# Redesigning a minibinder against a bacterial transcriptional regulator

The surface this minibinder covers is built mostly from helices. It belongs to a bacterial transcriptional regulator, and it combines a hydrophobic patch of phenylalanine, leucine and isoleucine with charged glutamate, aspartate and arginine side chains.

The target sequence, which may be one domain of the protein: MALTSDFKKTIRDRAQNDKSFRQALLIEAVSELLADNLDVAKSLLRDYINATIAFEPLAKKIHKNSKSLQRMFSKSGNPTAESLFSVISVLQEAEGIKLTVSVAH

The starting binder, 94 residues long: EKLTKDELEEMKIPLYGHMKVLLRLIKNPKHKKELKKIVKKVEKGKDYKKSFKKFAKKIAGEVSADTIIDIKRLLTVLAAVLKEEEEIEEEEAQ

Here is the predicted structure of the unmutated complex.
């Protein structure tokens, strides 16, 4: 088994079994969006989604085509603001948290 | 200091993202400070690989931190992935 497959499996297994790790994935993904780092944010969101709800059920829940949603969140994809916030809203609910914003000086 | 988009694209995006996630999870202030320095190197487009391997070995060797045992495993895997990337780059340079 290739070493990068071990990395992906370790991330997936950890996200499935460690609530603090799952929450850190989601929190950092949102933080990266605010920092204008969409590629990093998409990467972390894909890891969260693949370990938890999966793209097909997620797409159904937000009333979008699964393949289109997967393409939007792929390395080359450019999701709309609507799609990003719909996804983040569903993931917050699934994780049982409410993300809020504060100002750091 | 932000990475340029070109510099970020040259970095392995999943690895950088997971370094940032790990930074949120580390509770030991000394380890957190050390990882912050590595993350800053990545953001500036500097060579971080030697520093990260050294950090990963240090964390993997420490026994006393029960709360970071799974974090130690994650760091060891991240270090191995960085090693694999170096091997691929060397083959492509041939």
């Amino acid at each position: 088994m290739a070493l990068t497959s071990d990395f992906k499996k370790t991330i997936r297994d950890r996200a499935q079994n460690d609530k603090s790790f799952r929450q850190a994935l989601l929190i950092e993904a949102v933080s990266e969006l605010l920092a204008d780092n969409l590629d990093v944010a998409k990467s972390l969101l894909r890891d969260y989604i693949n370990a938890t709800i999966a793209f097909e059920p997620l797409a159904k829940k937000i009333h979008k085509n699964s393949k289109s949603l997967q393409r939007m969140f792929s390395k080359s994809g450019n999701p709309t603001a609507e799609s990003l916030f719909s996804v983040i809203s569903v993931l917050q609910e699934a994780e049982g948290i409410k993300l809020t914003v504060s100002v750091a000086h | 200091e932000k990475l340029t988009k070109d510099e970020l694209e040259e970095m392995k995006i999943p690895l950088y993202g997971h370094m940032k996630v790990l930074l949120r999870l580390i509770k030991n202030p000394k380890h957190k400070k050390e990882l912050k320095k590595i993350v800053k190197k990545v953001e500036k487009g500097k060579d971080y690989k030697k520093s990260f391997k050294k950090f990963a070995k240090k964390i993997a060797g420490e026994v006393s931190a029960d709360t970071i045992i799974d974090i130690k495993r994650l760091l060891t895997v991240l270090a191995a992935v960085l090693k694999e990337e170096e091997e691929i780059e060397e083959e492509e340079a041939q």

The binder meets this surface with its first and fourth helices. Each variant makes one change to the current lead, the best design up to that point. All structures and binding changes described here are computational predictions, not experimental observations.

## Leucine 25 to phenylalanine

Leu25, in the binder's first helix, rests against the target's Ser20, Phe21 and Ala24. Phenylalanine keeps the position hydrophobic but makes it larger. The variant is predicted to bind far worse, and the starting design remains the lead.

The ring still reaches Ser20 and Phe21 but loses Ala24. A flat, rigid side chain probably fits this spot less well than branched leucine, although the contacts alone do not explain so large a drop.

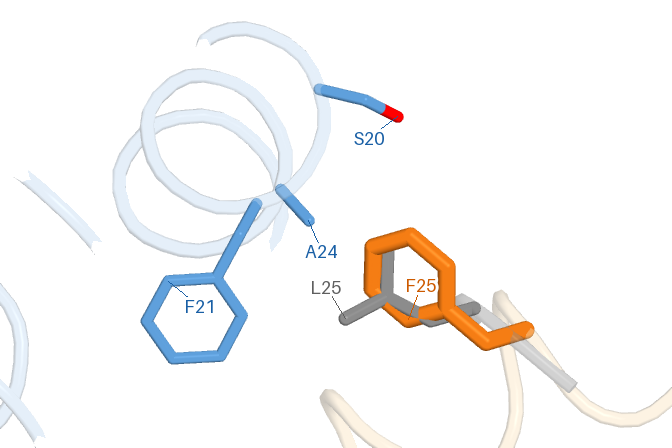
Leucine 25 (gray) to phenylalanine (orange), with the target's Ser20, Phe21 and Ala24 in blue. Only one of the repeated predictions is pictured each time, with dashes for its possible hydrogen bonds; the text follows the consensus of the predictions, so the two can differ.

## Lysine 20 to glutamate

Lys20, also in the first helix, forms salt bridges with the target's Glu28 and Glu32. Glutamate reverses its charge. After this change, the predicted affinity is far lower, so lysine stays.

The variant cannot be placed reliably on the target, leaving its contacts unknown. The likely trouble is that an attraction to the two glutamates has become a repulsion.

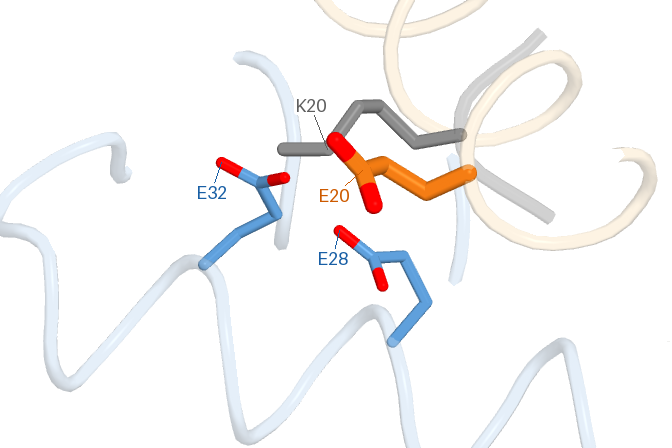
Lysine 20 to glutamate, with the variant laid onto the earlier design's pose beside the target's Glu28 and Glu32.

## Leucine 25 to serine

Here small, polar serine replaces the binder leucine that touches the target's Ser20, Phe21 and Ala24. Per the model, the change probably lowers affinity, and it is dropped.

Ser25 makes no lasting contact, and a new hydrogen bond from binder Arg73 to target Thr10 does not make up for that. Together with the phenylalanine result, this suggests that the site prefers a hydrophobic side chain of about leucine's size.

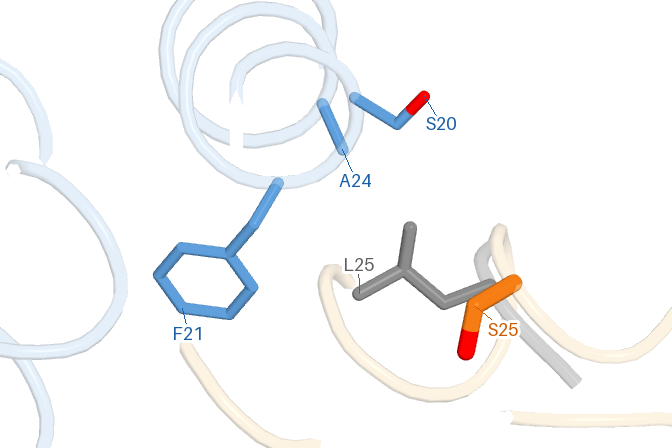
Leucine 25 to serine, with the target's Ser20, Phe21 and Ala24.

## Glutamate 84 to asparagine

Glu84, in the binder's fourth helix, lies against target Leu3. Asparagine is shorter and uncharged. The variant is expected to bind about equally well, and the lead is unchanged.

Asn84 has no consistent partner on the target, so the contact with Leu3 was probably worth little.

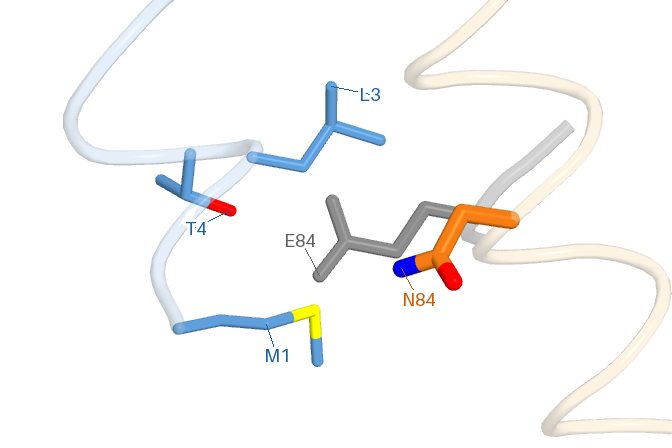
Glutamate 84 to asparagine, with the target's Met1, Leu3 and Thr4.

## Histidine 18 to tyrosine

His18, in the first helix, sits among the target's Phe7, Ile11 and Leu44 and hydrogen bonds to its Asp47. After the change to tyrosine, the computed affinity is higher, and this variant becomes the current lead.

Tyr18 keeps those partners, lies against Asp47 and extends to the target's Phe21 and Leu25. Its larger ring probably fills the hydrophobic patch better, while its hydroxyl suits the aspartate.

Other contacts shift too. Binder Leu22, Thr67 and Arg73 pick up target Phe21, Arg14 and Thr10, respectively, while the losses include the salt bridge from binder Lys20 to target Glu28.

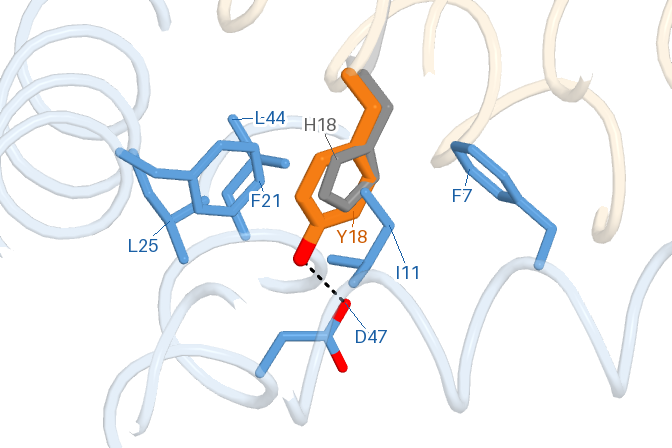
Histidine 18 to tyrosine, with the target's Phe7, Ile11, Phe21, Leu25, Leu44 and Asp47.

## Arginine 24 to glycine

Arg24 stretches from the first helix across the target's Ala24, Ile27 and Glu28, making a salt bridge to Glu28 and a hydrogen bond to Ser31. Glycine removes the side chain altogether. The model suggests that this weakens binding, so arginine is kept.

Gly24 holds none of those contacts. Their loss is the simplest explanation, and glycine's flexibility may also make the helix less stable.

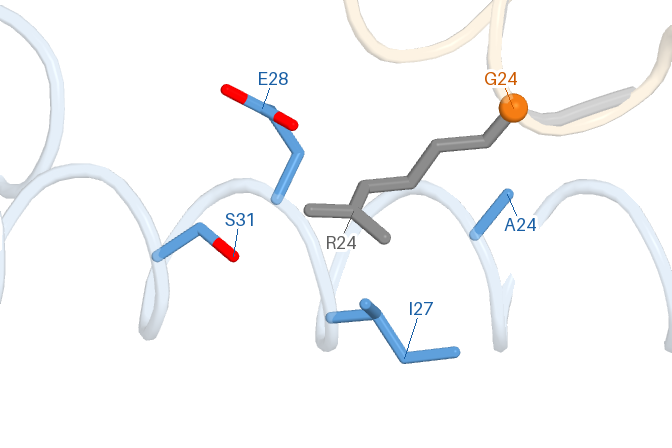
Arginine 24 to glycine, with the target's Ala24, Ile27, Glu28 and Ser31.

## Valine 77 to histidine

Val77, in the fourth helix, touches Leu3 and Thr4 near the start of the target chain. Histidine puts a polar ring there. This variant is predicted to bind worse and is set aside.

His77 meets the target's Asp6 and Phe7 instead, hydrogen bonding to the backbone of Phe7. Contacts along the binder's first helix change as well: Lys20 regains its salt bridge to target Glu28, but Leu15 and Leu22 lose target Phe7 and Phe21. The bulkier ring may push the binder into a less favorable position.

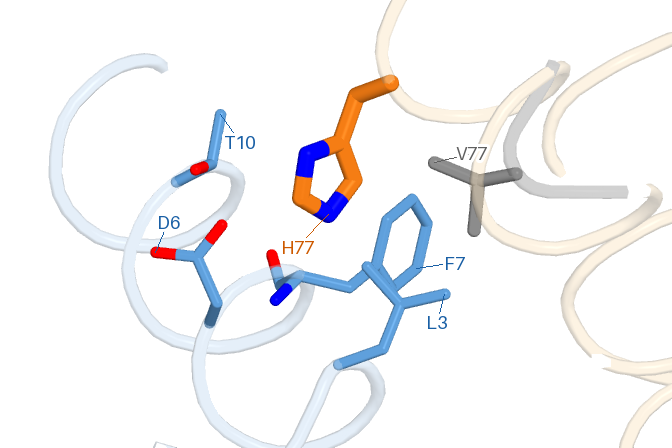
Valine 77 to histidine, with the old binder laid onto the new pose beside the target's Leu3, Asp6, Phe7 and Thr10.

## Leucine 22 to asparagine

Leu22, in the first helix, touches target Phe21. Asparagine is similar in size but polar. After the swap, the modelled affinity is about the same, and the current lead keeps its leucine.

Asn22 gives up Phe21 and hydrogen bonds to target Arg14, while binder Asp66 comes near the like charge of target Asp18. The gains and losses may roughly cancel.

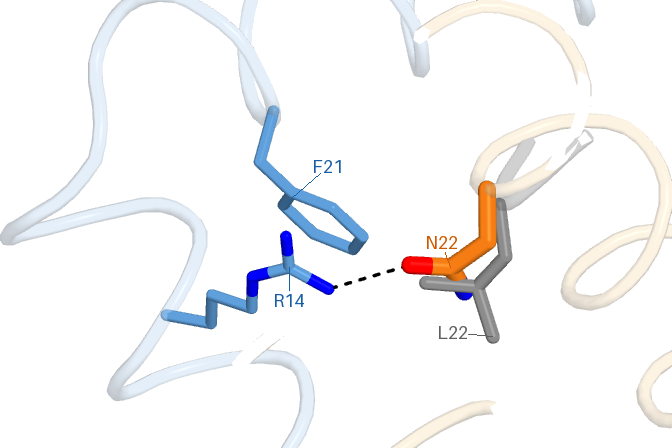
Leucine 22 to asparagine, with the target's Arg14 and Phe21.

## Proline 14 to tyrosine

Pro14, in the binder's first helix, contacts target Lys8. Per the model, replacing it with tyrosine probably boosts affinity. The current lead now carries both Tyr14 and Tyr18.

Tyr14 keeps Lys8, adds the target's Phe7 and hydrogen bonds to its Asp47. Binder Met11 and Val21 also gain contact with target Lys8 and Leu44, respectively. The ring plausibly buries more surface, and removing proline may let the helix settle differently.

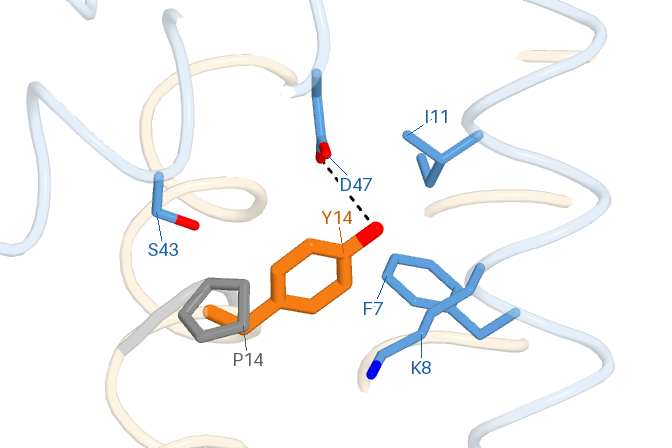
Proline 14 to tyrosine, with the target's Phe7, Lys8, Ile11, Ser43 and Asp47.

## Isoleucine 69 to lysine

Ile69 sits in the fourth helix and has no regular contact with the target. With a positively charged lysine there, the variant is expected to bind about as well as the current lead, which stays in place.

Lys69 does not engage the target either, which probably explains why so different a side chain matters so little.

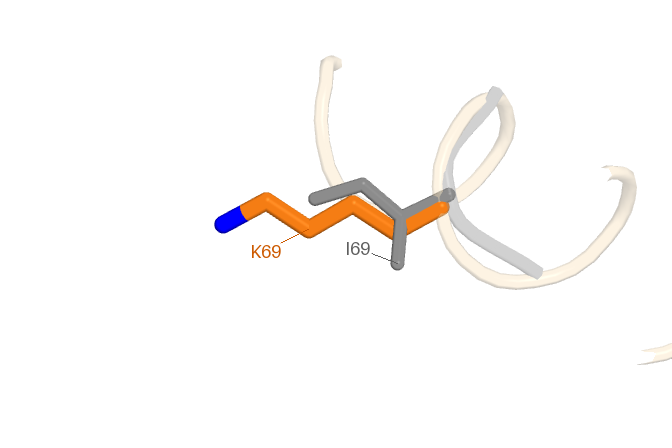
Isoleucine 69 to lysine, with no target residue near enough to be drawn.

## Glycine 17 to tyrosine

Gly17, in the first helix, only grazes the target's Glu28, Val40 and Leu44. After a change to tyrosine, the predicted affinity is lower, and glycine stays.

Tyr17 leans on Val40, but binder Glu10, Ile13 and Val21 lose their packing with target Lys75, Val40 and Leu44, respectively. Glycine probably lets the helix approach closely, whereas a large ring acts as a wedge.

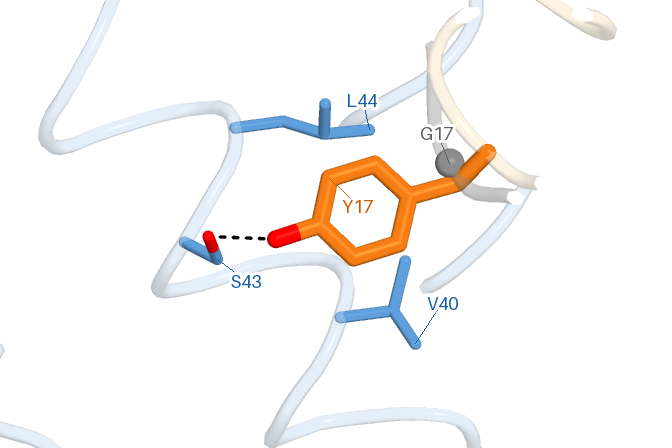
Glycine 17 to tyrosine, with the target's Val40, Ser43 and Leu44.

## Valine 77 to serine

Serine offers a smaller, polar alternative to the fourth-helix valine that touches target Leu3 and Thr4. According to the model, it leaves affinity essentially unaltered, and valine is retained.

Ser77 stays against Thr4 and hydrogen bonds to the backbone of Leu3. Other binder residues also gain contact with that end of the target, while binder Arg24 loses its bond to target Ser31. Given the histidine result, small size seems to matter more here than hydrophobicity.

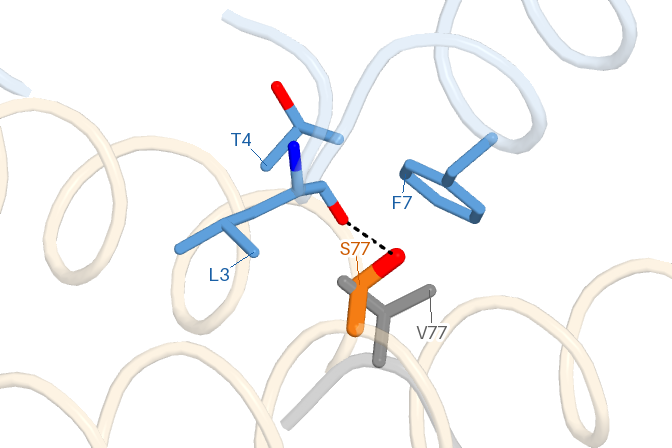
Valine 77 to serine, with the target's Leu3, Thr4 and Phe7.

## Tyrosine 18 to phenylalanine

Binder Tyr18 touches the target's Phe7, Ile11, Phe21, Leu25 and Leu44 and hydrogen bonds to its Asp47. Phenylalanine removes only the hydroxyl. The variant is predicted to bind worse, so tyrosine stays.

Phe18 keeps Phe7, Ile11 and Phe21 but loses Leu25, Leu44 and Asp47. Histidine offers the hydrogen bond with less reach, and phenylalanine the larger ring without the bond. Tyrosine probably outdoes both because it supplies the two together.

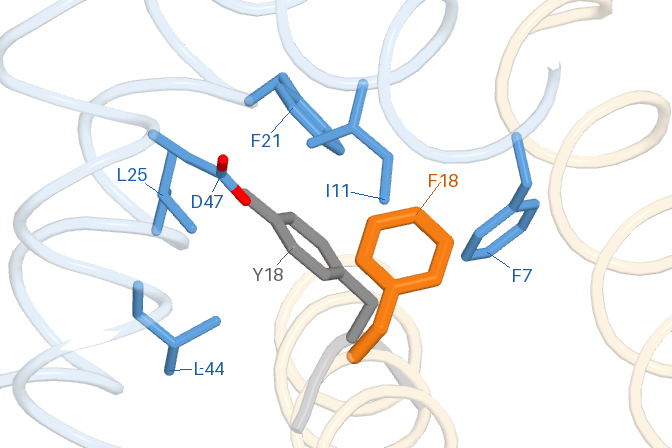
Tyrosine 18 to phenylalanine, with the target's Phe7, Ile11, Phe21, Leu25, Leu44 and Asp47.

## Glutamate 10 to tyrosine

Glu10, early in the first helix, forms a salt bridge with Lys75 in a target loop. With tyrosine in its place, the computed affinity is about the same, and the change is not carried forward.

Tyr10 still lies against Lys75 and now hydrogen bonds to target Arg46. That bond may compensate for the lost charge pair.

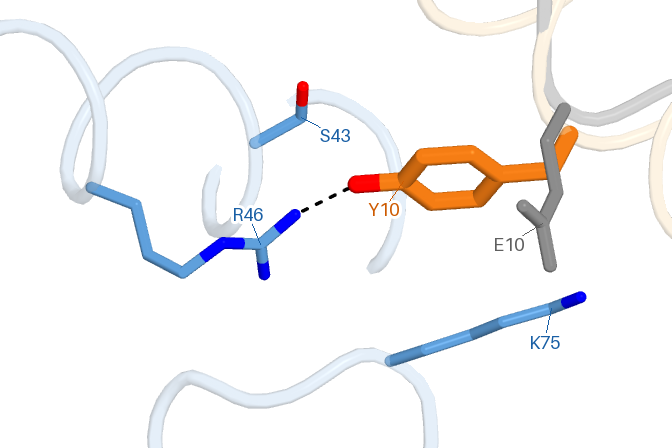
Glutamate 10 to tyrosine, with the target's Ser43, Arg46 and Lys75.

## Valine 21 to tyrosine

Val21, in the first helix, is surrounded by the target's Phe21, Ala24, Leu25, Glu28 and Leu44. Per the model, changing it to tyrosine probably lowers affinity sharply. The current lead keeps valine.

No trustworthy bound arrangement emerges, so there are no new contacts to inspect. Most likely valine already fills the available space, and a tyrosine ring cannot fit without forcing the helices apart.

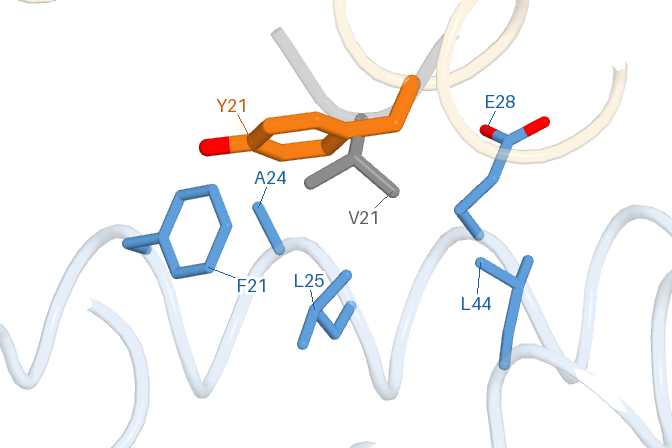
Valine 21 to tyrosine, with the target's Phe21, Ala24, Leu25, Glu28 and Leu44.

## Tyrosine 14 to phenylalanine

Binder Tyr14 rests on the target's Phe7 and Lys8 and hydrogen bonds to its Asp47. The phenylalanine variant, which lacks the hydroxyl, is expected to bind about equally well. Tyrosine remains in the lead.

Phe14 loses the hydrogen bond but keeps Phe7 and Lys8 and adds target Ile11. Unlike at position 18, the hydroxyl seems dispensable, so the advantage over proline probably comes from the ring or from a freer backbone.

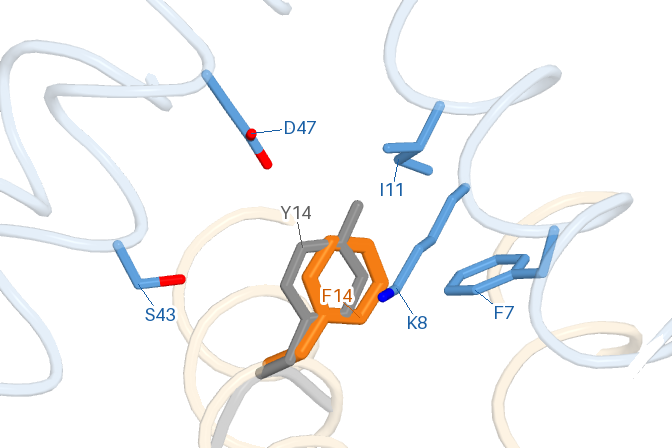
Tyrosine 14 to phenylalanine, with the target's Phe7, Lys8, Ile11, Ser43 and Asp47.

## Leucine 74 to tyrosine

Leu74, in the fourth helix, touches target Phe7. After the change to tyrosine, the predicted affinity is much the same, and leucine stays.

Tyr74 has the same partner. Elsewhere, binder Met11 and Tyr14 gain target Phe7 and Ile11, while binder Tyr18 loses target Leu25 and Leu44. The larger side chain appears to redistribute contacts with no net benefit.

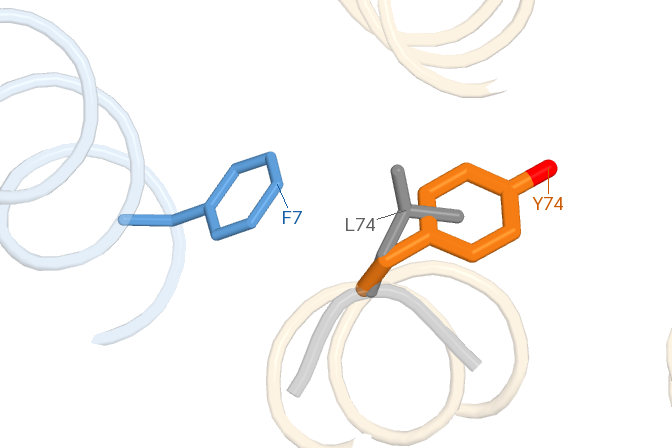
Leucine 74 to tyrosine, with the target's Phe7.

## The final design

The best design carries two changes, histidine 18 to tyrosine and proline 14 to tyrosine, and is predicted to bind far better than the start.

Its sequence: EKLTKDELEEMKIYLYGYMKVLLRLIKNPKHKKELKKIVKKVEKGKDYKKSFKKFAKKIAGEVSADTIIDIKRLLTVLAAVLKEEEEIEEEEAQ

In the confidently modelled complex, the new tyrosines sit one helical turn apart. Both touch the target's Phe7 and hydrogen bond to its Asp47.

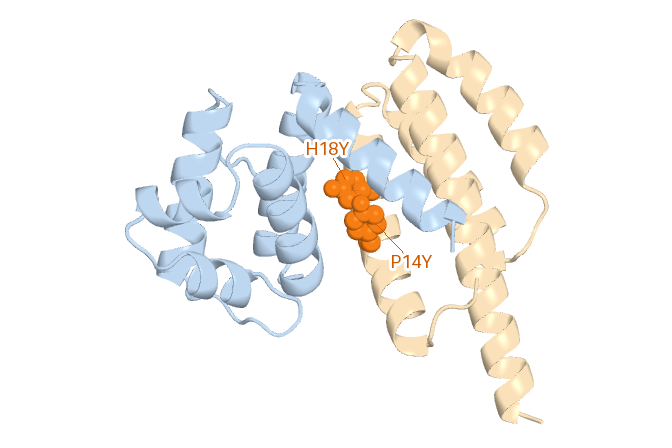
The final complex, with the target in pale blue, the binder in pale orange and the changed side chains, Tyr14 and Tyr18, as orange spheres.

## What this target wants from a binder

The predictions favor a first helix that matches the target's hydrophobic patch in shape as well as chemistry. Binder position 18 does best with tyrosine, which spans the patch and reaches target Asp47, while position 14 accepts either tyrosine or phenylalanine. Nearby, the preferred residues are smaller: glycine at 17, valine at 21 and leucine at 25. Long, positive side chains at 20 and 24 suit the target's Glu28 and Glu32.

The fourth helix appears more tolerant. It covers target Phe7 with leucine or tyrosine at 74 and favors a small residue at 77. Its Thr67, Asp70 and Arg73 make polar contacts with target Arg14 or Thr10, though no variant tests their value. Binder positions 10, 22, 69 and 84 each accept a different chemistry with little predicted effect.

The predictions argue against aromatic rings at 17, 21, 25 and 77, a negative charge at 20, cutting back the side chains at 24 or 25, and removing the hydroxyl at 18.